# Mutating a minibinder against a Helicobacter MaoC-like dehydratase

The target was a MaoC-like dehydratase from Helicobacter.

Target sequence: MCESGQITGGAVGLRHAYKFKDLRVGMCGGFSVVVTSEMLEKFNALSGDNSYLHANIDYMQAKGFKGVLFHGAALGMFYSRLVGKHLPGEYAMSLSYDLRFKKPVYVGDRLQVSGRIVHLNEAFQVASLKARIENINDEPFLVSTADILAKVLE

Starting minibinder: NDDDKMVPSTVTYEVRDPDTGRAVEETIFFVMPRAAVRRMMKRLQEEIKEATDPAEKAAFESMYEQIREQYEAQ

Co-folded model of the target and the binder:
């Protein structure tokens, strides 16, 4: 899997805008993000998914969890950012995400989101990406994977 | 060097953690052809030239310098 160094985010950022002809199999992109209580709260409100898993700390602690979980579906927001801002970038339109969830995510977790182009379909201008999200608080471990198809409009 | 050679780059910058209010370092990383990295550096030079906010300008300058050092070392 693609690896890179240390992590920082912000409002000012690099713009990645690749035309299909400039893509190559083996290209990688990614970023880190810290899951915040604000993100959890906003996703609860936006989605309406304030079920016990995501909103009832007493219930979750009784089940042996540290607290409520960040939504698996909310990780889709990070995969959306990966595709639209990093790889293939600004000219990309997501066609599909096949998401798998491996381990729970909590507020405070530092995540590394990455993807690699594994196939390019020239006839349709579609890039196939294998993507993953890892928890990097300490020794990295996998929390999610995604197989992504993205059309490149340029 | 070969313009098609895939080279890694890492850019770090600070964001404010809304829960704690502290500055936290975050990283963008990418692996792409050397020619693509050069195009990105040229774009950053334009951003620096056009920036009117000193903090924004300093942020672009930091990103540019981080990429340039890695590009020249490779």

All structures and binding changes described here came from computational prediction, not from laboratory measurement.

## 1. Y13E

Y13E was predicted to be neutral, and the parent sequence was kept. In the binder's first strand, Tyr13 had rested against target Gly9 and Gly10 and hydrogen-bonded to the Gly10 backbone. Glu13 touched target Ala11 instead, as did binder Ile28, which may have offset the loss.

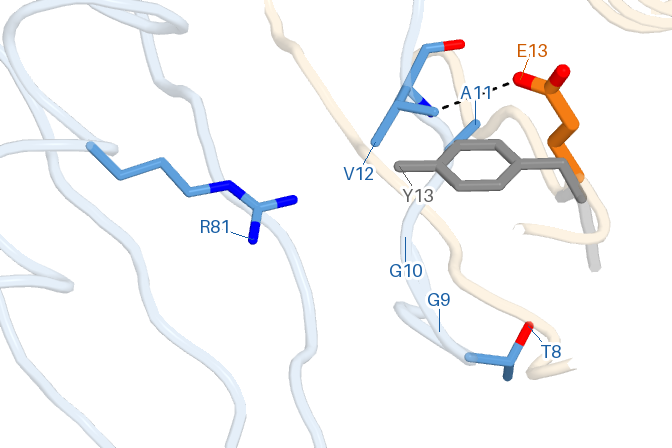
Y13E beside target Gly9, Gly10 and Ala11, with the old side chain in gray, the new one in orange and target residues in blue. The close-ups each come from a single predicted structure, whose polar contacts are dashed; the text follows the consensus of the predictions, so the two can differ.

## 2. E26V

This mutant was predicted to bind far more weakly than the parent sequence. Glu26, in the binder's second strand, had lain against target Ile7 and Thr8. With valine, the binder could not be placed reliably, suggesting that glutamate's length or charge mattered.

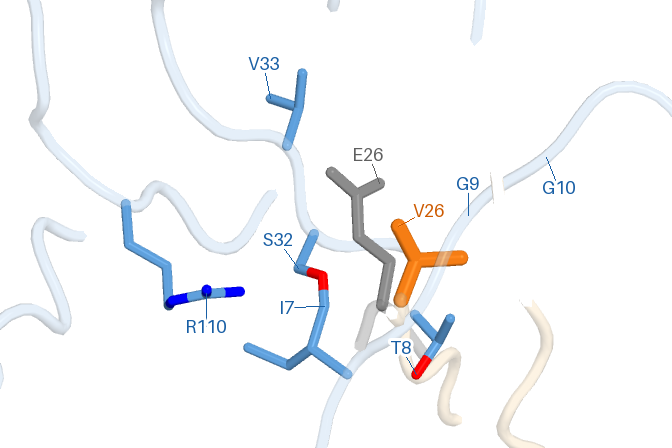
E26V overlaid on the parent pose, near target Ile7 and Thr8.

## 3. Y13L

Predicted affinity was essentially unchanged by Y13L, which was not adopted. Leu13 gave up the tyrosine's contacts with target Gly9 and Gly10 and found no stable partner. Among other shifts, binder Glu26 gained a salt bridge to target Arg81, while binder Asp19 approached the like-charged target Glu38. The ring at position 13 seemed dispensable in this background.

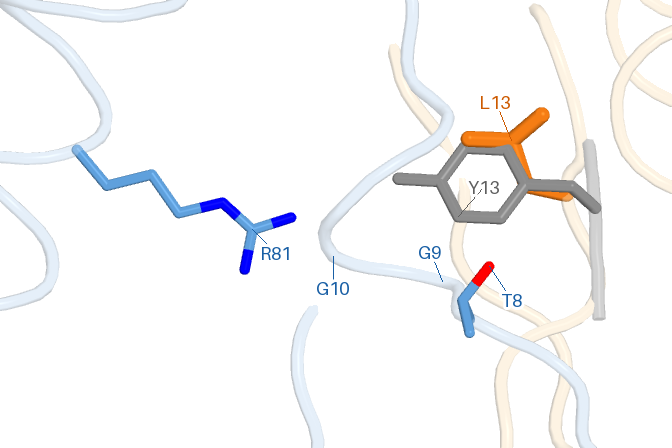
Y13L near target Gly9, Gly10 and Arg81.

## 4. E26Q

E26Q was predicted to weaken binding greatly. The parent's contacts with target Ile7 and Thr8 gave way to an uncertain binding mode. Glutamine keeps roughly the shape of glutamate without its charge, so both substitutions at this position pointed to a need for the carboxylate, perhaps to pair with target Arg81.

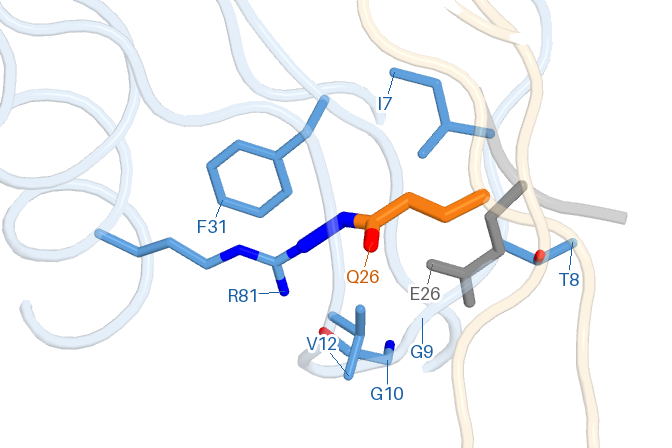
E26Q near target Ile7, Thr8 and Arg81.

## 5. E14N/F29W/F30R

The triple mutant was predicted to bind much worse, and no dependable complex emerged. Binder Glu14 had made no consistent contact. In the second strand, Phe29 had covered target Gly29, Gly30, Phe31, Ser4, Gln112 and Ser114, while Phe30 had met target Leu14 and His16. A bulkier ring or a charge in a nonpolar contact could have disrupted this strand, but the mutations were not tested separately.

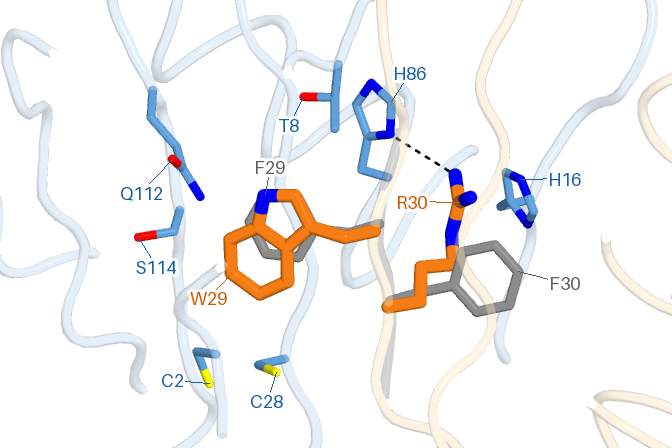
F29W and F30R with target His16, Gln112 and Ser114.

## 6. F29T

Predicted affinity decreased with F29T. Binder Phe29 had paired its backbone with target Gly30 and spread its ring over the surrounding strands, whereas the mutant's placement was uncertain. Threonine suits a strand, but was probably too small to cover the surface left open by the target's glycines.

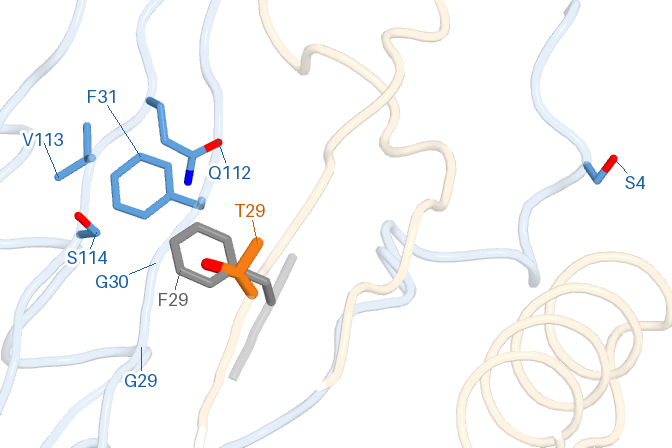
F29T over target Gly29, Gly30, Phe31, Gln112 and Ser114.

## 7. V31K

V31K was predicted to leave binding about the same and was not retained. Lys31 lost the valine's packing against target Cys28 but kept the backbone hydrogen bond to it, even though the binder shifted. Strand pairing appeared to matter more here than the side chain.

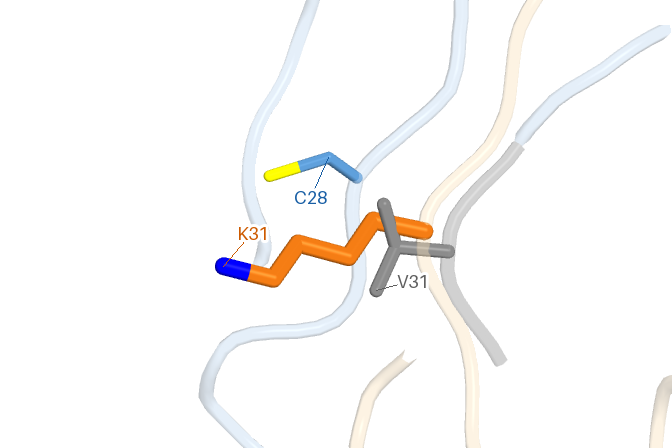
V31K opposite target Cys28.

## 8. M6L/D19G/V31L

Together these mutations were predicted to be neutral, so the starting design remained the parent sequence. In the first strand, Leu6 kept the methionine's contact with target Met27 and exchanged Arg24 for Gly26. Binder Gly19 lost the aspartate's loop contacts with target Thr36 and Ser37, and binder Leu31 engaged target Cys28 as valine had. Opposing effects could have cancelled.

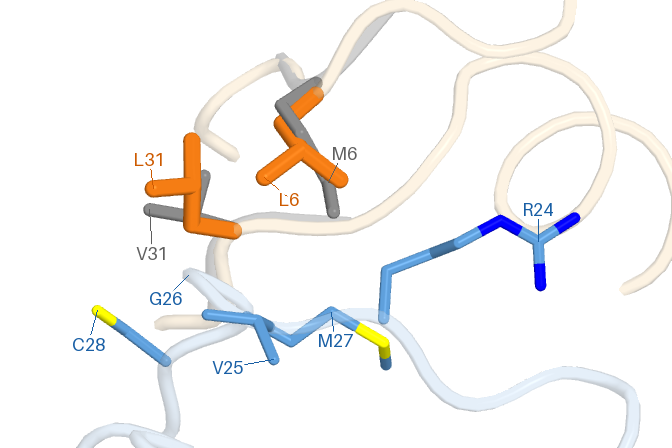
M6L and V31L along target Arg24 to Cys28.

## 9. M40L

The M40L mutant was predicted to bind more tightly and became the parent sequence. In the binder's first helix, Met40 had touched target Leu14 and His16, while Leu40 touched only Leu14. The branched, less flexible leucine may have fitted this hydrophobic loop residue more snugly.

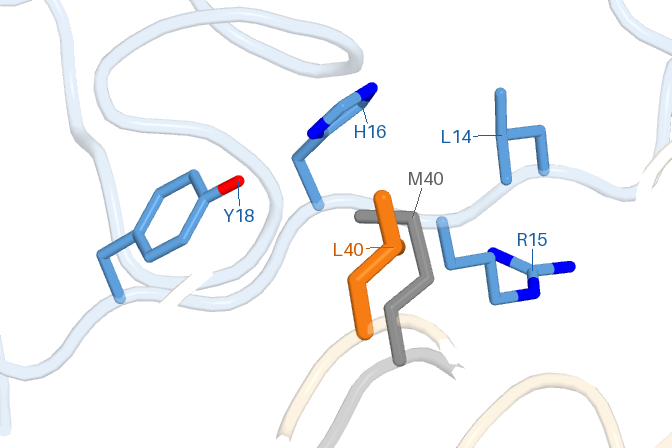
M40L beside target Leu14 and His16.

## 10. M32A

M32A was predicted to strengthen binding and was carried forward. In the parent's second strand, Met32 had pressed against target Tyr18 and Met27, which Ala32 only grazed. Binder Val11 meanwhile gained a contact with target Leu14. Removing bulk may have let the binder settle more favorably against that loop.

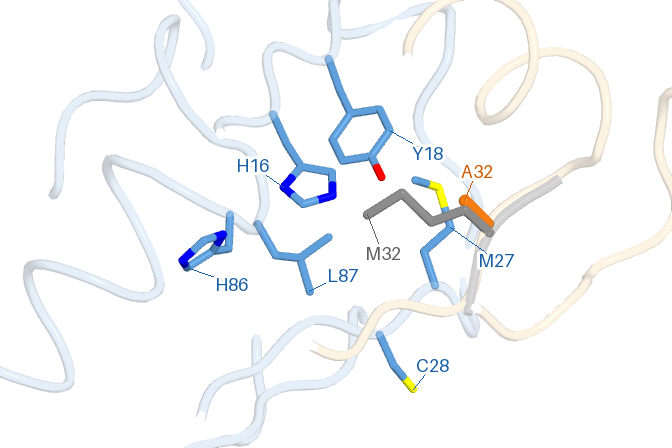
M32A near target Tyr18 and Met27.

## 11. F30Y

F30Y was predicted to be deleterious. Both rings lay against target His16, and binder Asp4 even gained a salt bridge to target Arg24, so the contacts did not explain the result. One possibility was a cost for partly burying the added hydroxyl.

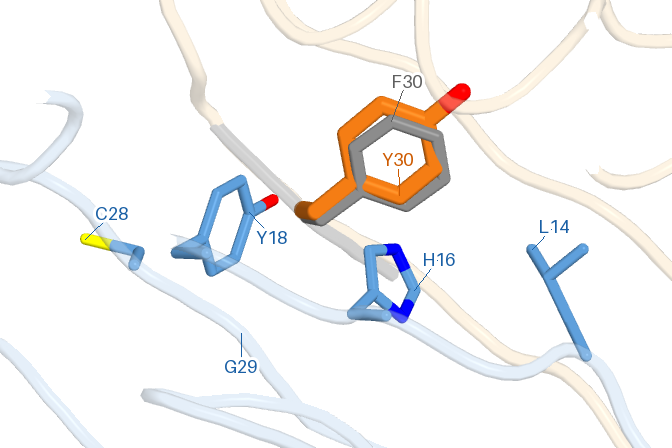
F30Y with target Leu14, His16 and Tyr18.

## 12. E47M

With E47M, predicted affinity decreased. Glu47, in the binder's first helix, had formed a salt bridge with target Arg15 in the parent sequence. Methionine could not replace that pairing and only brushed target Ile7. Losing a negative charge near the arginine was a plausible cause.

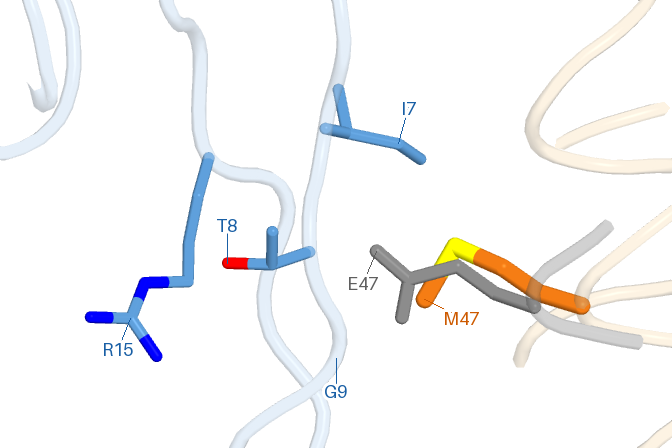
E47M near target Ile7 and Arg15.

## 13. I28V

I28V was predicted to be beneficial and joined the parent sequence. Val28, one carbon smaller, kept the isoleucine's second-strand contacts with target Leu14 and His86. Binder Tyr13 gave up a hydrogen bond to target Arg81, settled against Gly13 and Leu14, and hydrogen-bonded to the Leu14 backbone. The smaller side chain may have made room for this rearrangement.

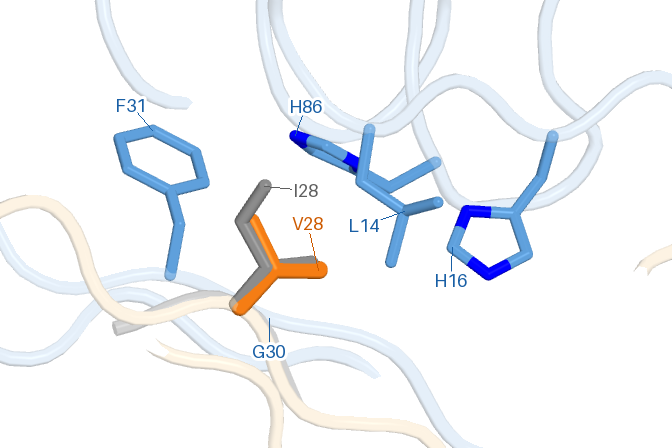
I28V with target Leu14 and His86.

## 14. L40M

The reversion L40M was predicted to weaken binding, so Leu40 stayed. Met40 contacted target His16 instead of Leu14. Binder Tyr13 and Val28 also lost their packing against Leu14, and binder Arg43 lost a hydrogen bond to the target Arg15 backbone. This supported the idea that leucine helped organize the cluster around Leu14.

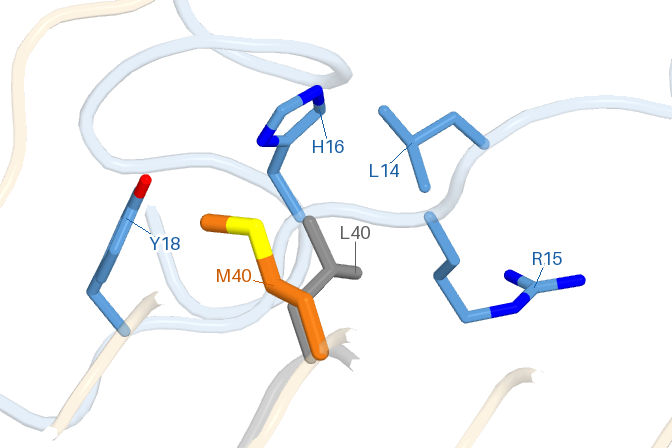
L40M beside target Leu14, Arg15 and His16.

## 15. D4E/V31T/E56D

This mutant was predicted to bind better and became the parent sequence. In a binder loop, Asp4 had scarcely reached target Arg24, whereas the longer Glu4 formed a salt bridge with it. Thr31 kept the backbone hydrogen bond to target Cys28 without the valine's packing, and Asp56, in the second helix, touched target Val12 as glutamate had. Binder Val15 and Met63 gained contacts with target Ala11 and Val12, respectively. The salt bridge may have helped, but no single mutation could be credited.

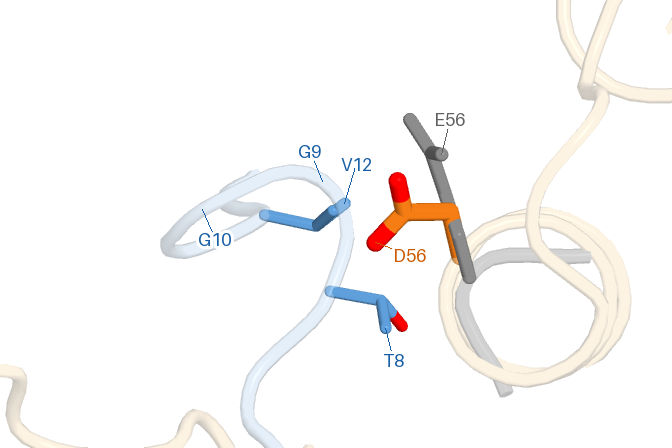
E56D near target Val12.

## 16. E47D

E47D was predicted to be neutral and was not kept. Glu47 no longer had a persistent target contact in this parent sequence, and Asp47 had none either. Tolerance of aspartate but not methionine was compatible with a preference for negative charge, although the two were tested in different backgrounds.

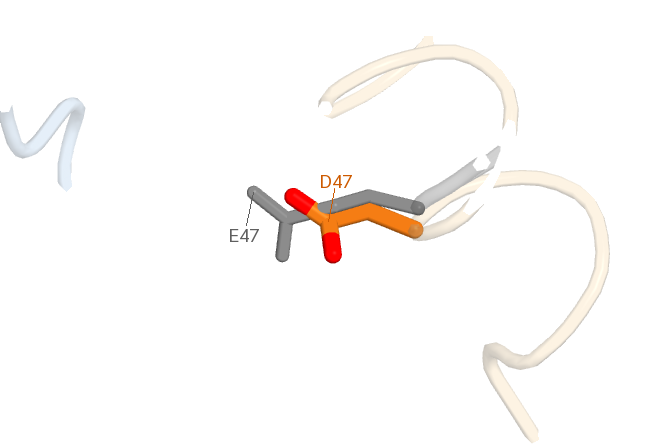
E47D, with no target residue close enough to be drawn.

## Final design and what the target favors

The best design was mutant 15, carrying D4E/I28V/V31T/M32A/M40L/E56D. It was predicted to bind far more tightly than the starting minibinder, with a confidently modelled interface.

Final sequence: NDDEKMVPSTVTYEVRDPDTGRAVEETVFFTAPRAAVRRLMKRLQEEIKEATDPADKAAFESMYEQIREQYEAQ

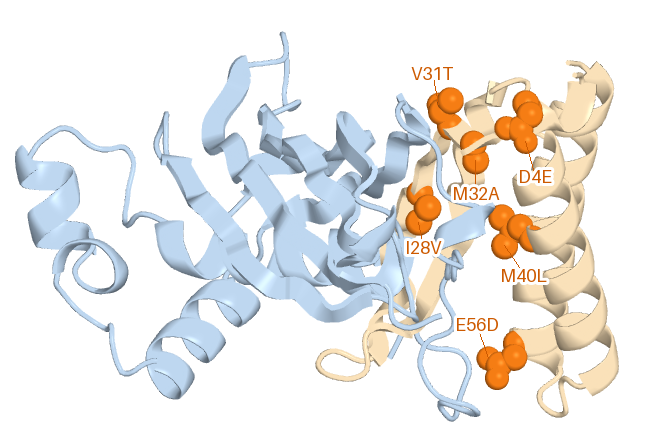
The final complex, with the target in pale blue, the binder in pale orange and side chains that differ from the start as orange spheres.

The predictions favored a binder strand paired with the target through its backbone, with binder positions 27, 29 and 31 bonded to target Ser32, Gly30 and Cys28. Along it, they favored phenylalanine at 29 and 30, the smaller valine at 28 and alanine at 32, while position 31 accepted varied side chains.

They also favored a hydrophobic cluster around target Leu14, built from binder Val11, Tyr13, Val28, Leu40, Leu44, Met63 and Ile67, with binder Phe60 covering target Val12. Among the charged residues, binder Glu26, paired with target Arg81, was the most sensitive of those tested. Binder Glu4, Asp19 and Arg39 added salt bridges to target Arg24, Lys42 and Asp22.

The changes to avoid, by these predictions, were removing the negative charge at binder position 26, shrinking Phe29 to threonine, adding a hydroxyl to Phe30, and placing methionine at 32, 40 or 47.